Editing a minibinder against NsrR

The target is the HTH-type transcriptional repressor NsrR from Maritalea.

Target sequence: MHLTSQTDYSLRLLMLLGMVAPNKMTISQVANILKLKRNHLTKIVHHLAKHDILHTSRGKSGGISLSEVAPDKTITELIRISEPNFALVECLDRKKCACEFAGYCELTALFTSARTAFFDVLSDKTLGDIIRSKKQSSPLLNKRIVAESM

Starting binder: SKELAEKLIKELREIDPDAGDDVQANADDIEEEGGSDDDIAYFIEYAAYLIEKYRTNGNAAAA

Co-folded model of the target and the binder:
Amino acid sequence: MHLTSQTDYSLRLLMLLGMVAPNKMTISQVANILKLKRNHLTKIVHHLAKHDILHTSRGKSGGISLSEVAPDKTITELIRISEPNFALVECLDRKKCACEFAGYCELTALFTSARTAFFDVLSDKTLGDIIRSKKQSSPLLNKRIVAESM
Amino acid sequence: SKELAEKLIKELREIDPDAGDDVQANADDIEEEGGSDDDIAYFIEYAAYLIEKYRTNGNAAAA
């Protein structure tokens, strides 16, 4: 089971922006820290901005920052924005299911429960919870990243 | 489409020089690495998005 690279780097970007707040970062600064191509990052930024998860701001003190609502979003909500289709197996994708046991399948029931448990864990944490935990566990890294955002 | 990208960079720089410089760095990467038509299309979409957003805020530099 793999999340897309877009989802992985979206979550890393959001955590980075939270660590450097209230400082803002340009796409070039973020690309250097995360070791991403600028064009891949613009796709992510554009998508998250359209969903009001981050803001772009103009001016010398401008750049990319978290929106006011972003810290309150659960990790599940952020994955839903970044992953348009999240089915563990073909049987959970109702348009593609070709199982001979149509109606009920013990494997389908098991994978449904597993997917529910996966999202239950991620729904207990917000982006803000993860940012706070990271700042507490890695204070020297946080200082270095803030310095790079200046 | 390269001509459109250059036009959008000029327009964005007139609205916000710092944003224009940032997207110019992306355009330079695409040119240097031989970017695909899709890479150019995404660049154009983002540049156009910033132009529309910053122009809609009504704070054009030509006041």
């Amino acid at each position: 089971m793999h999340l897309t690279s877009q989802t992985d780097y979206s979550l890393r970007l959001l955590m980075l922006l939270g660590m450097v707040a209230p400082n803002k970062m340009t796409i070039s600064q973020v690309a250097n820290i995360l070791k991403l191509k600028r064009n891949h990052l613009t796709k992510i930024v554009h998508h998250l901005a359209k969903h009001d998860i981050l803001h772009t701001s103009r001016g010398k003190s401008g750049g990319i920052s978290l929106s006011e609502v972003a810290p309150d979003k659960t990790i599940t909500e952020l994955i839903r924005i970044s992953e348009p289709n999240f089915a563990l197996v073909e049987c959970l994708d109702r348009k593609k299911c070709a199982c001979e046991f149509a109606g009920y399948c013990e494997l389908t029931a098991l994978f449904t429960s597993a997917r529910t448990a996966f999202f239950d864990v991620l729904s207990d944490k917000t982006l803000g919870d993860i940012i706070r935990s990271k700042k507490q566990s890695s204070p020297l890294l946080n200082k270095r990243i803030v310095a790079e955002s200046m | 489409s390269k001509e459109l990208a250059e036009k959008l960079i000029k327009e964005l720089r007139e609205i916000d020089p710092d944003a224009g410089d940032d997207v110019q760095a992306n355009a330079d990467d695409i040119e240097e690495e031989g970017g695909s038509d899709d890479d150019i299309a995404y660049f154009i979409e983002y540049a156009a998005y910033l132009i529309e957003k910053y122009r809609t805020n009504g704070n054009a530099a030509a006041a």

Nothing here is measured in a laboratory: every structure and every effect on binding is a model's prediction.

The first edit to the binder is N26I, in its second helix, where Asn26 rests against the target's Arg38 and hydrogen-bonds to Asn39. The variant's engagement with the target likely remains steady. Isoleucine reaches target Ile27 and still touches Asn39, but its position loses hydrogen bonds, as does binder Asp22. Nonpolar gains may offset polar losses. The starting design remains the incumbent, the best so far.

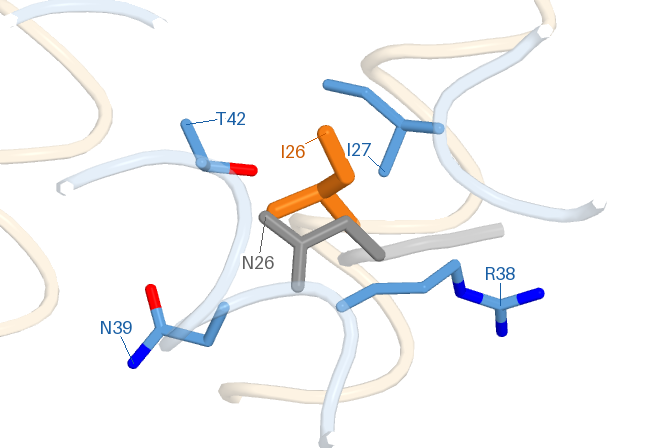
N26I beside target Ile27, Arg38, Asn39 and Thr42, with the old side chain gray, the new one orange and the target's residues blue. Only one of the repeated predictions is pictured each time, with dashes for its possible hydrogen bonds; the text counts only contacts that most of the models share.

Next come D16A and L50I. The binder's loop residue Asp16 touches target Arg58 and hydrogen-bonds to the Gly59 backbone, while Leu50, in the third helix, meets target Thr56. Once both are in the sequence, predicted affinity is far lower. No reliable bound arrangement emerges, and either edit could be responsible.

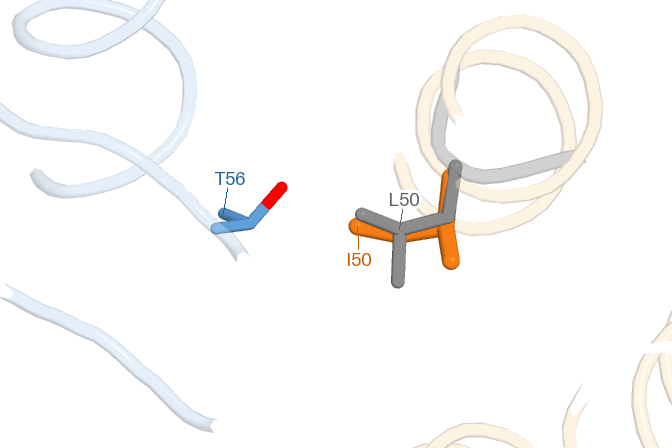
L50I near target Thr56.

N26S replaces the asparagine bonded to target Asn39, and N59Q alters a residue that grazes target Arg58. As modeled, the pair appears to leave binding unaffected. Serine only brushes the target and glutamine finds no lasting partner, suggesting that Asn26's hydrogen bonds are dispensable. Neither edit is kept.

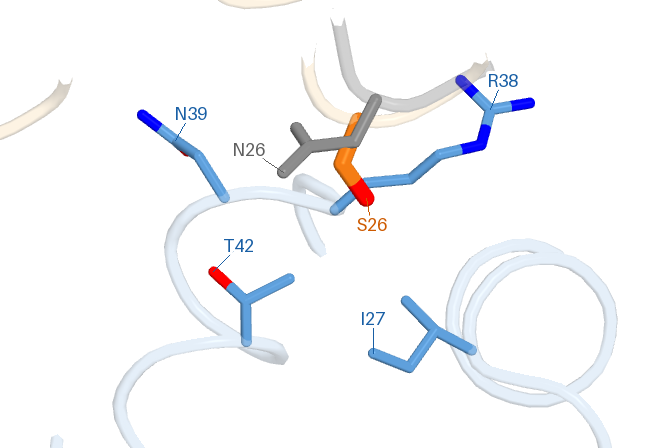
N26S among target Ile27, Arg38, Asn39 and Thr42.

D16E lengthens the loop aspartate beside target Arg58 and Gly59. This variant's engagement likely fades sharply, and its placement becomes uncertain. Since the charge is preserved, the loop probably depends on aspartate's exact reach.

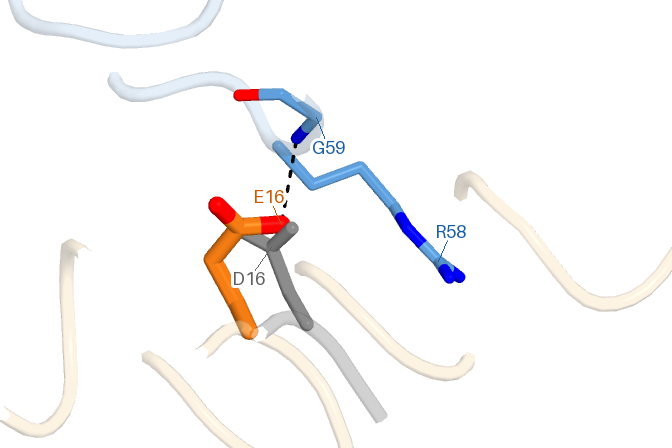
D16E beside target Arg58 and Gly59.

D22E joins N26I in the second helix. Asp22 hydrogen-bonds to the backbone of target Ile27 and Ser28 and to the Ser28 side chain; Asn26 contacts Arg38 and Asn39. With these edits, affinity is expected to be higher. Glu22 retains both backbone bonds, and Ile26 lies against target Ile27. N26I alone was neutral and cost Asp22 those bonds, so glutamate's extra length may let both contacts coexist. This variant becomes the incumbent.

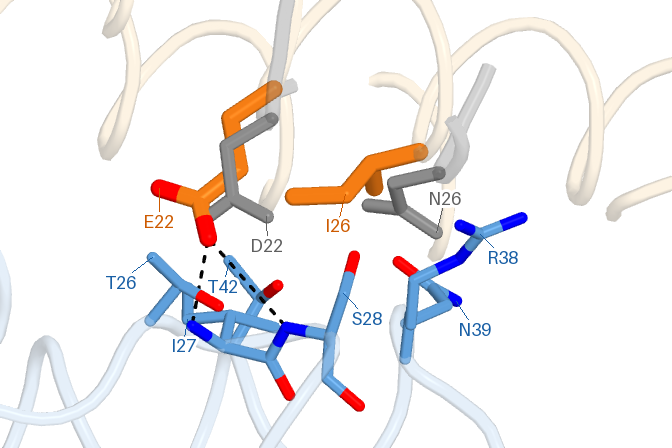
D22E and N26I with target Thr26, Ile27, Ser28, Arg38, Asn39 and Thr42.

D29E extends the binder's salt-bridge partner for target Arg38, while Y46K replaces a third-helix ring nestled among target Ile27, Thr42, Val45 and His46. Together they appear to impair modeled binding severely, leaving no trustworthy complex. A charge in that largely nonpolar patch is a plausible cause, though D29E may contribute.

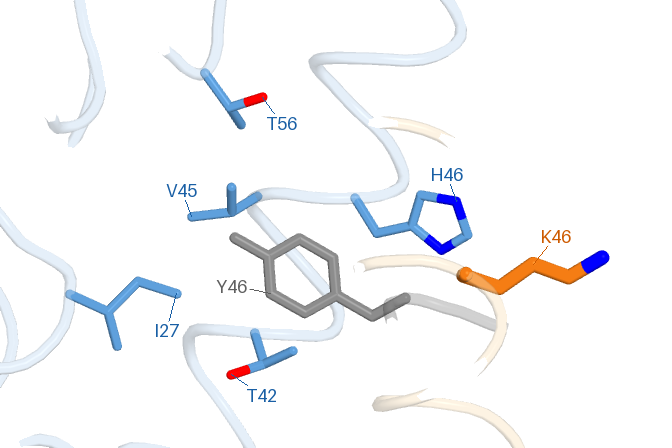
Y46K among target Ile27, Thr42, Val45, His46 and Thr56.

D39Q and E45H both fall in the third helix. Asp39 hydrogen-bonds to target Asn39 and pairs with Lys43, whereas Glu45 only skims target His46. Engagement likely weakens greatly. The model cannot settle on a placement; neutral glutamine cannot form the salt bridge, but both edits remove negative charge and their effects are inseparable.

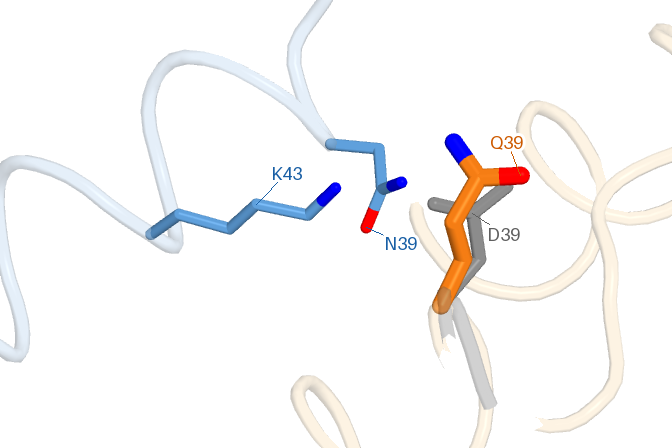
D39Q near target Asn39 and Lys43.

D16Q neutralizes the aspartate by target Arg58, and Y46H shrinks the ring beside target Ile27 and Val45. Once they are present, computed affinity is much lower. The docking is unreliable, perhaps because two separate contact sites are disturbed at once.

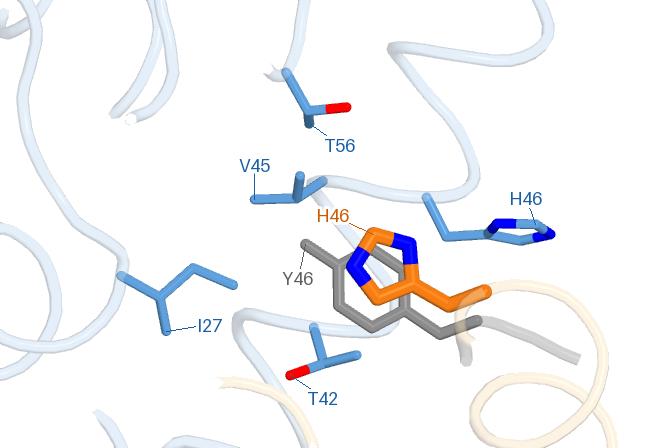
Y46H among target Ile27, Thr42, Val45, His46 and Thr56.

E22V replaces the glutamate bonded to the target's Ile27 and Ser28 backbone. Y54W enlarges a third-helix tyrosine that lies along target Thr56, Ser57 and Arg58, hydrogen-bonding to each. The modeled combination appears to damage binding badly, and no dependable arrangement is found. Valine's side chain cannot hydrogen-bond and tryptophan lacks tyrosine's hydroxyl, so either could matter.

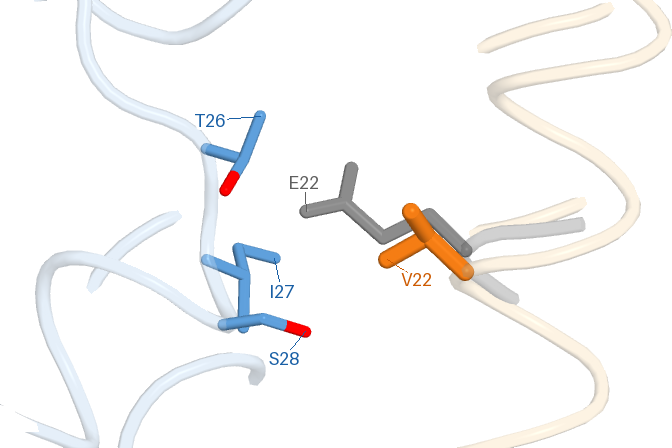
E22V near target Thr26, Ile27 and Ser28.

E22D shortens that same glutamate, and I30L reshapes a second-helix residue touching target Asn39. This variant's engagement likely falls steeply, with its position on the target unresolved. Asp22 and Ile26 coexisted in the first variant without such a collapse, which casts suspicion on Leu30.

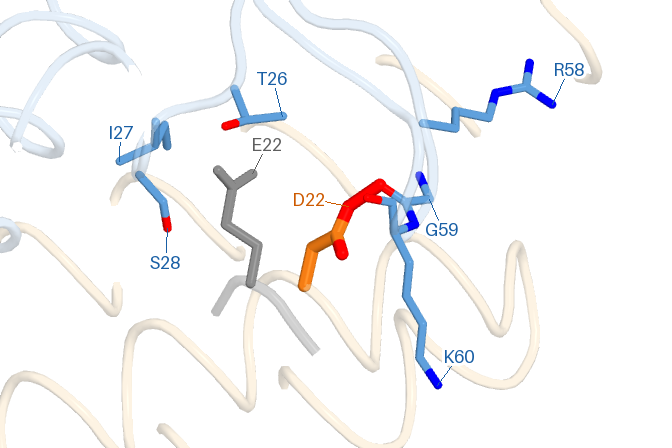
E22D with target Thr26, Ile27, Ser28, Arg58, Gly59 and Lys60.

L50I is now tried alone, changing the leucine against target Thr56. With it in the sequence, predicted affinity is far lower. No convincing complex forms. Branching nearer the backbone may spoil the fit or the helix, and this edit could suffice to explain the earlier result with D16A.

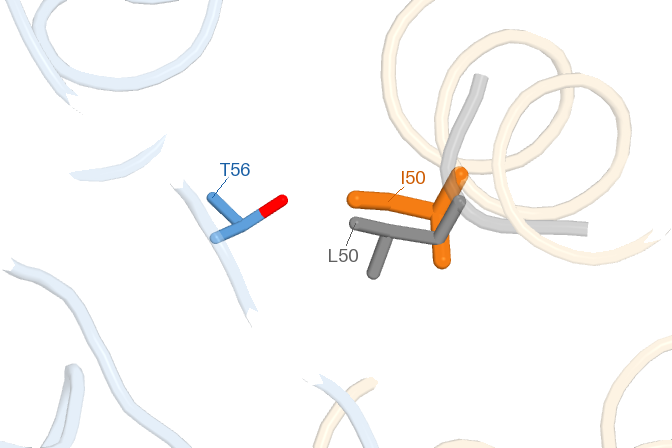
L50I beside target Thr56.

D18F and E33F replace two second-helix acids. Asp18 touches target Gly59 and hydrogen-bonds to the Lys60 backbone; Glu33 forms a salt bridge with target Lys37. In the model, binding appears unaffected. Phe18 lies against Gly59 and Lys60, while Phe33 scarcely reaches Lys37. A gain at one site could mask a loss at the other, and the incumbent stands.

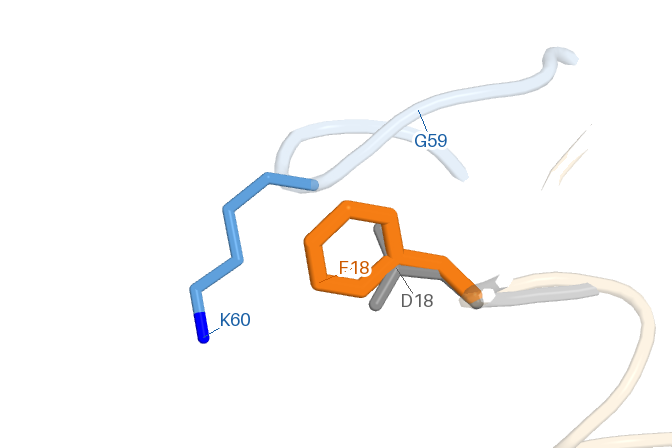
D18F beside target Gly59 and Lys60.

E22L swaps the glutamate bonded to the target's Ile27 and Ser28 backbone for leucine. Engagement likely fades drastically, and the binder has no clear resting place. A nonpolar side chain presumably leaves those backbone groups without a partner.

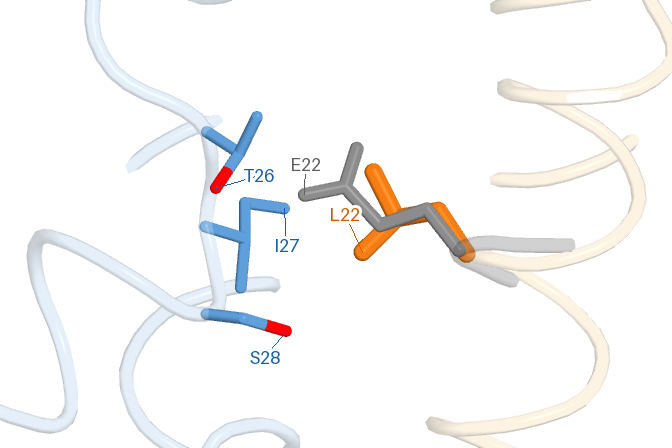
E22L near target Thr26, Ile27 and Ser28.

E45L and G58P alter third-helix residues that only brush target His46 and Arg58, respectively. With both, affinity is expected to be much lower, and the complex is poorly defined. Such faint contacts do not explain the result; proline may distort the helix, or Glu45's charge may matter.

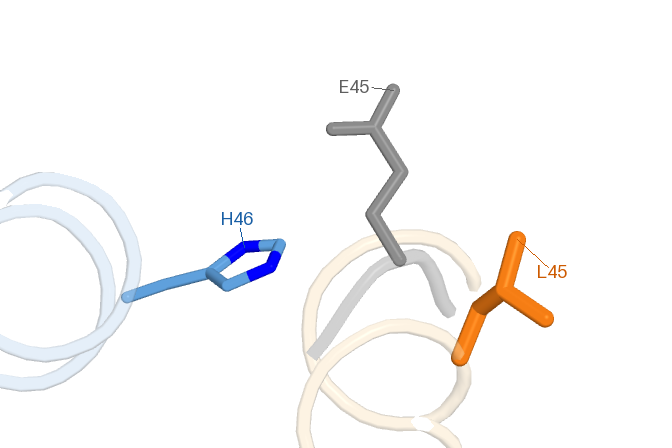
E45L near target His46.

E45Y and L50Y put rings in place of the glutamate near target His46 and the leucine against target Thr56. These edits appear to impair modeled binding heavily. No credible placement results. Tyr50 may crowd a site sensitive even to isoleucine, although Tyr45 cannot be cleared.

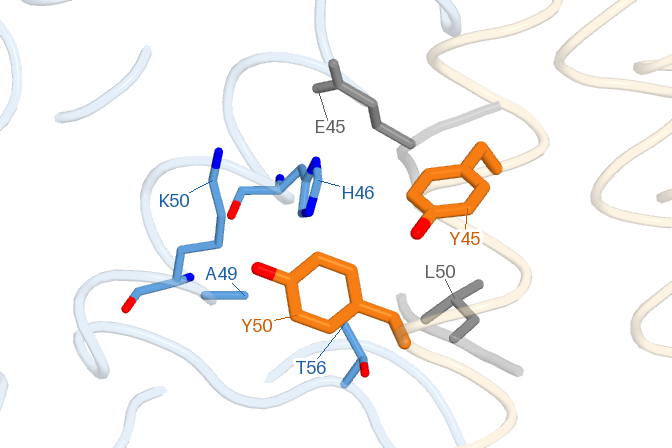
E45Y and L50Y near target His46, Ala49, Lys50 and Thr56.

D18Y replaces the aspartate that touches target Gly59 and bonds to the Lys60 backbone. The variant's engagement likely intensifies. Tyr18 gives up the hydrogen bond but lies against both residues, where its broad ring may cover the glycine and lysine's hydrocarbon stem well. The earlier Phe18 came paired with E33F, so the hydroxyl's value is unknown. This is the new incumbent.

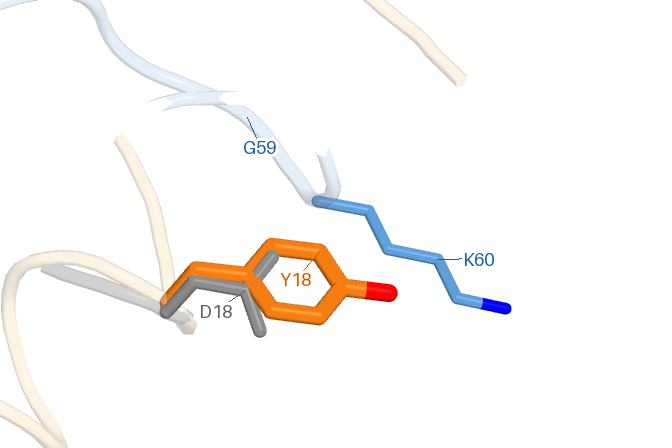
D18Y beside target Gly59 and Lys60.

Y42H and F43L change neighbors in the third helix. Tyr42 leans on target Lys43, while Phe43 has no consistent target contact. Once both are in place, predicted affinity is higher. Binder His42 touches target Thr42, Lys43 and His46 and hydrogen-bonds to the last. That makes it the likelier contributor, but Leu43, still without a partner, could act through the binder's fold. Both edits carry forward.

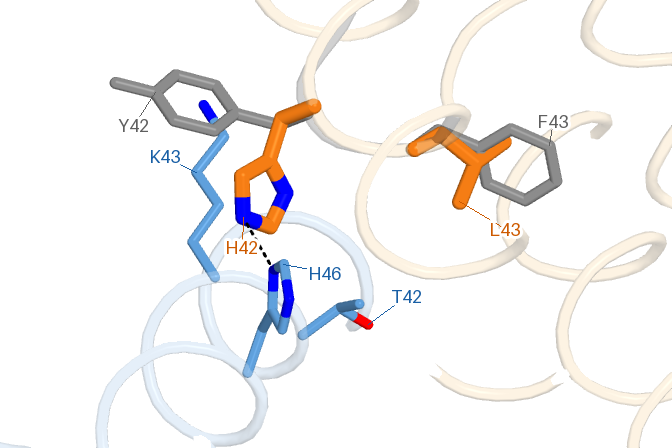
Y42H and F43L with target Thr42, Lys43 and His46.

E22I replaces the glutamate that touches target Ile27 and bonds to its backbone. As modeled, it appears to weaken binding greatly. The binder shifts, bringing Ile22 against target Val45 and His46 and breaking binder His42's hydrogen bond. The acid at position 22 seems to help hold the binder in register, and the edit is dropped.

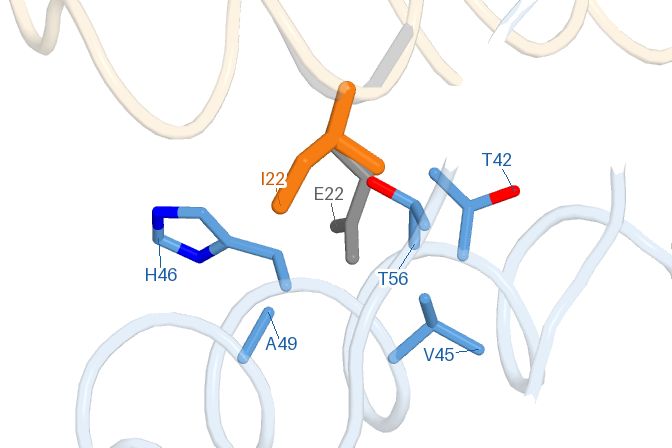
E22I with target Thr42, Val45, His46, Ala49 and Thr56.

I26V trims a side chain touching target Asn39 and Thr42, and Y46F removes the hydroxyl from the ring against target Ile27, Thr42 and His46. Engagement likely remains steady. Val26 meets Arg38 and Asn39, and Phe46 keeps the ring's contacts while adding Val45, suggesting that the ring matters more than its hydroxyl. The incumbent stays.

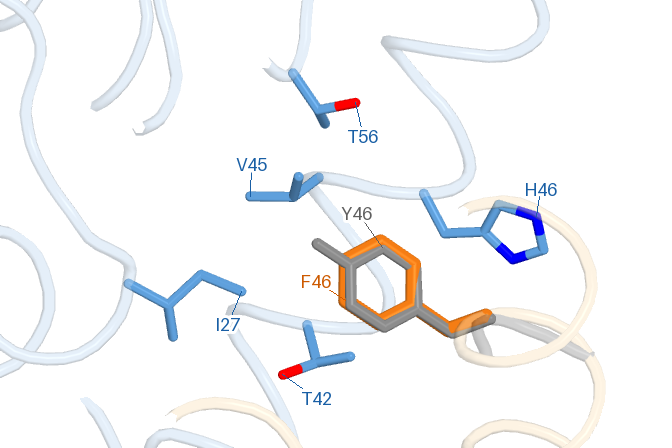
Y46F among target Ile27, Thr42, Val45, His46 and Thr56.

The best design overall carries D18Y, D22E, N26I, Y42H and F43L. It is predicted to bind far better than the start, through a confidently modeled interface.

Final binder: SKELAEKLIKELREIDPYAGDEVQAIADDIEEEGGSDDDIAHLIEYAAYLIEKYRTNGNAAAA

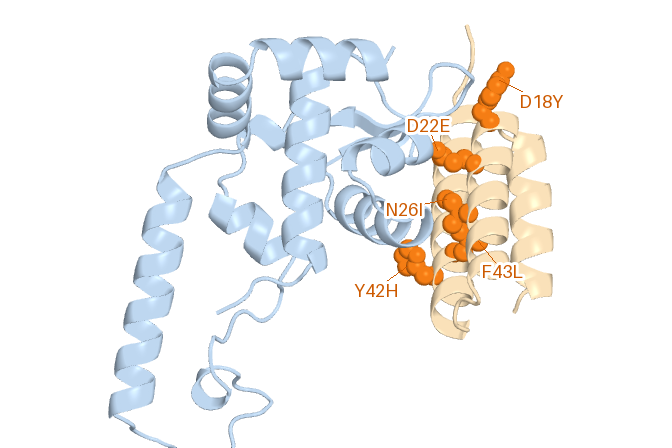
The final complex, with the target pale blue, the binder pale orange and side chains that differ from the start as orange spheres.

Against NsrR, the predictions favor acids at the binder's polar anchors: glutamate at 22 for the target's Ile27 backbone, and aspartate at 16 beside Arg58 and Gly59. Binder Asp29 and Asp39 pair with target Arg38 and Lys43, though neither is tested alone. Rings suit the broader surfaces: tyrosine at 18 over target Gly59 and Lys60, tyrosine or phenylalanine at 46 against target Ile27 and Thr42, and histidine at 42, accompanied by Leu43, facing target His46. Binder Leu50, Lys53 and Tyr54 hold the target's strand around Thr56, and Tyr49 covers His46, Ala49 and Lys50. Position 26 tolerates several side chains.

The clearest changes to avoid are a nonpolar residue at 22, glutamate at 16 and isoleucine at 50. Paired edits also counsel caution with lysine or histidine at 46, proline at 58, and replacing Ile30, Glu45 or Tyr54. At this interface, the predictions reward exact length and shape, even between chemically similar side chains.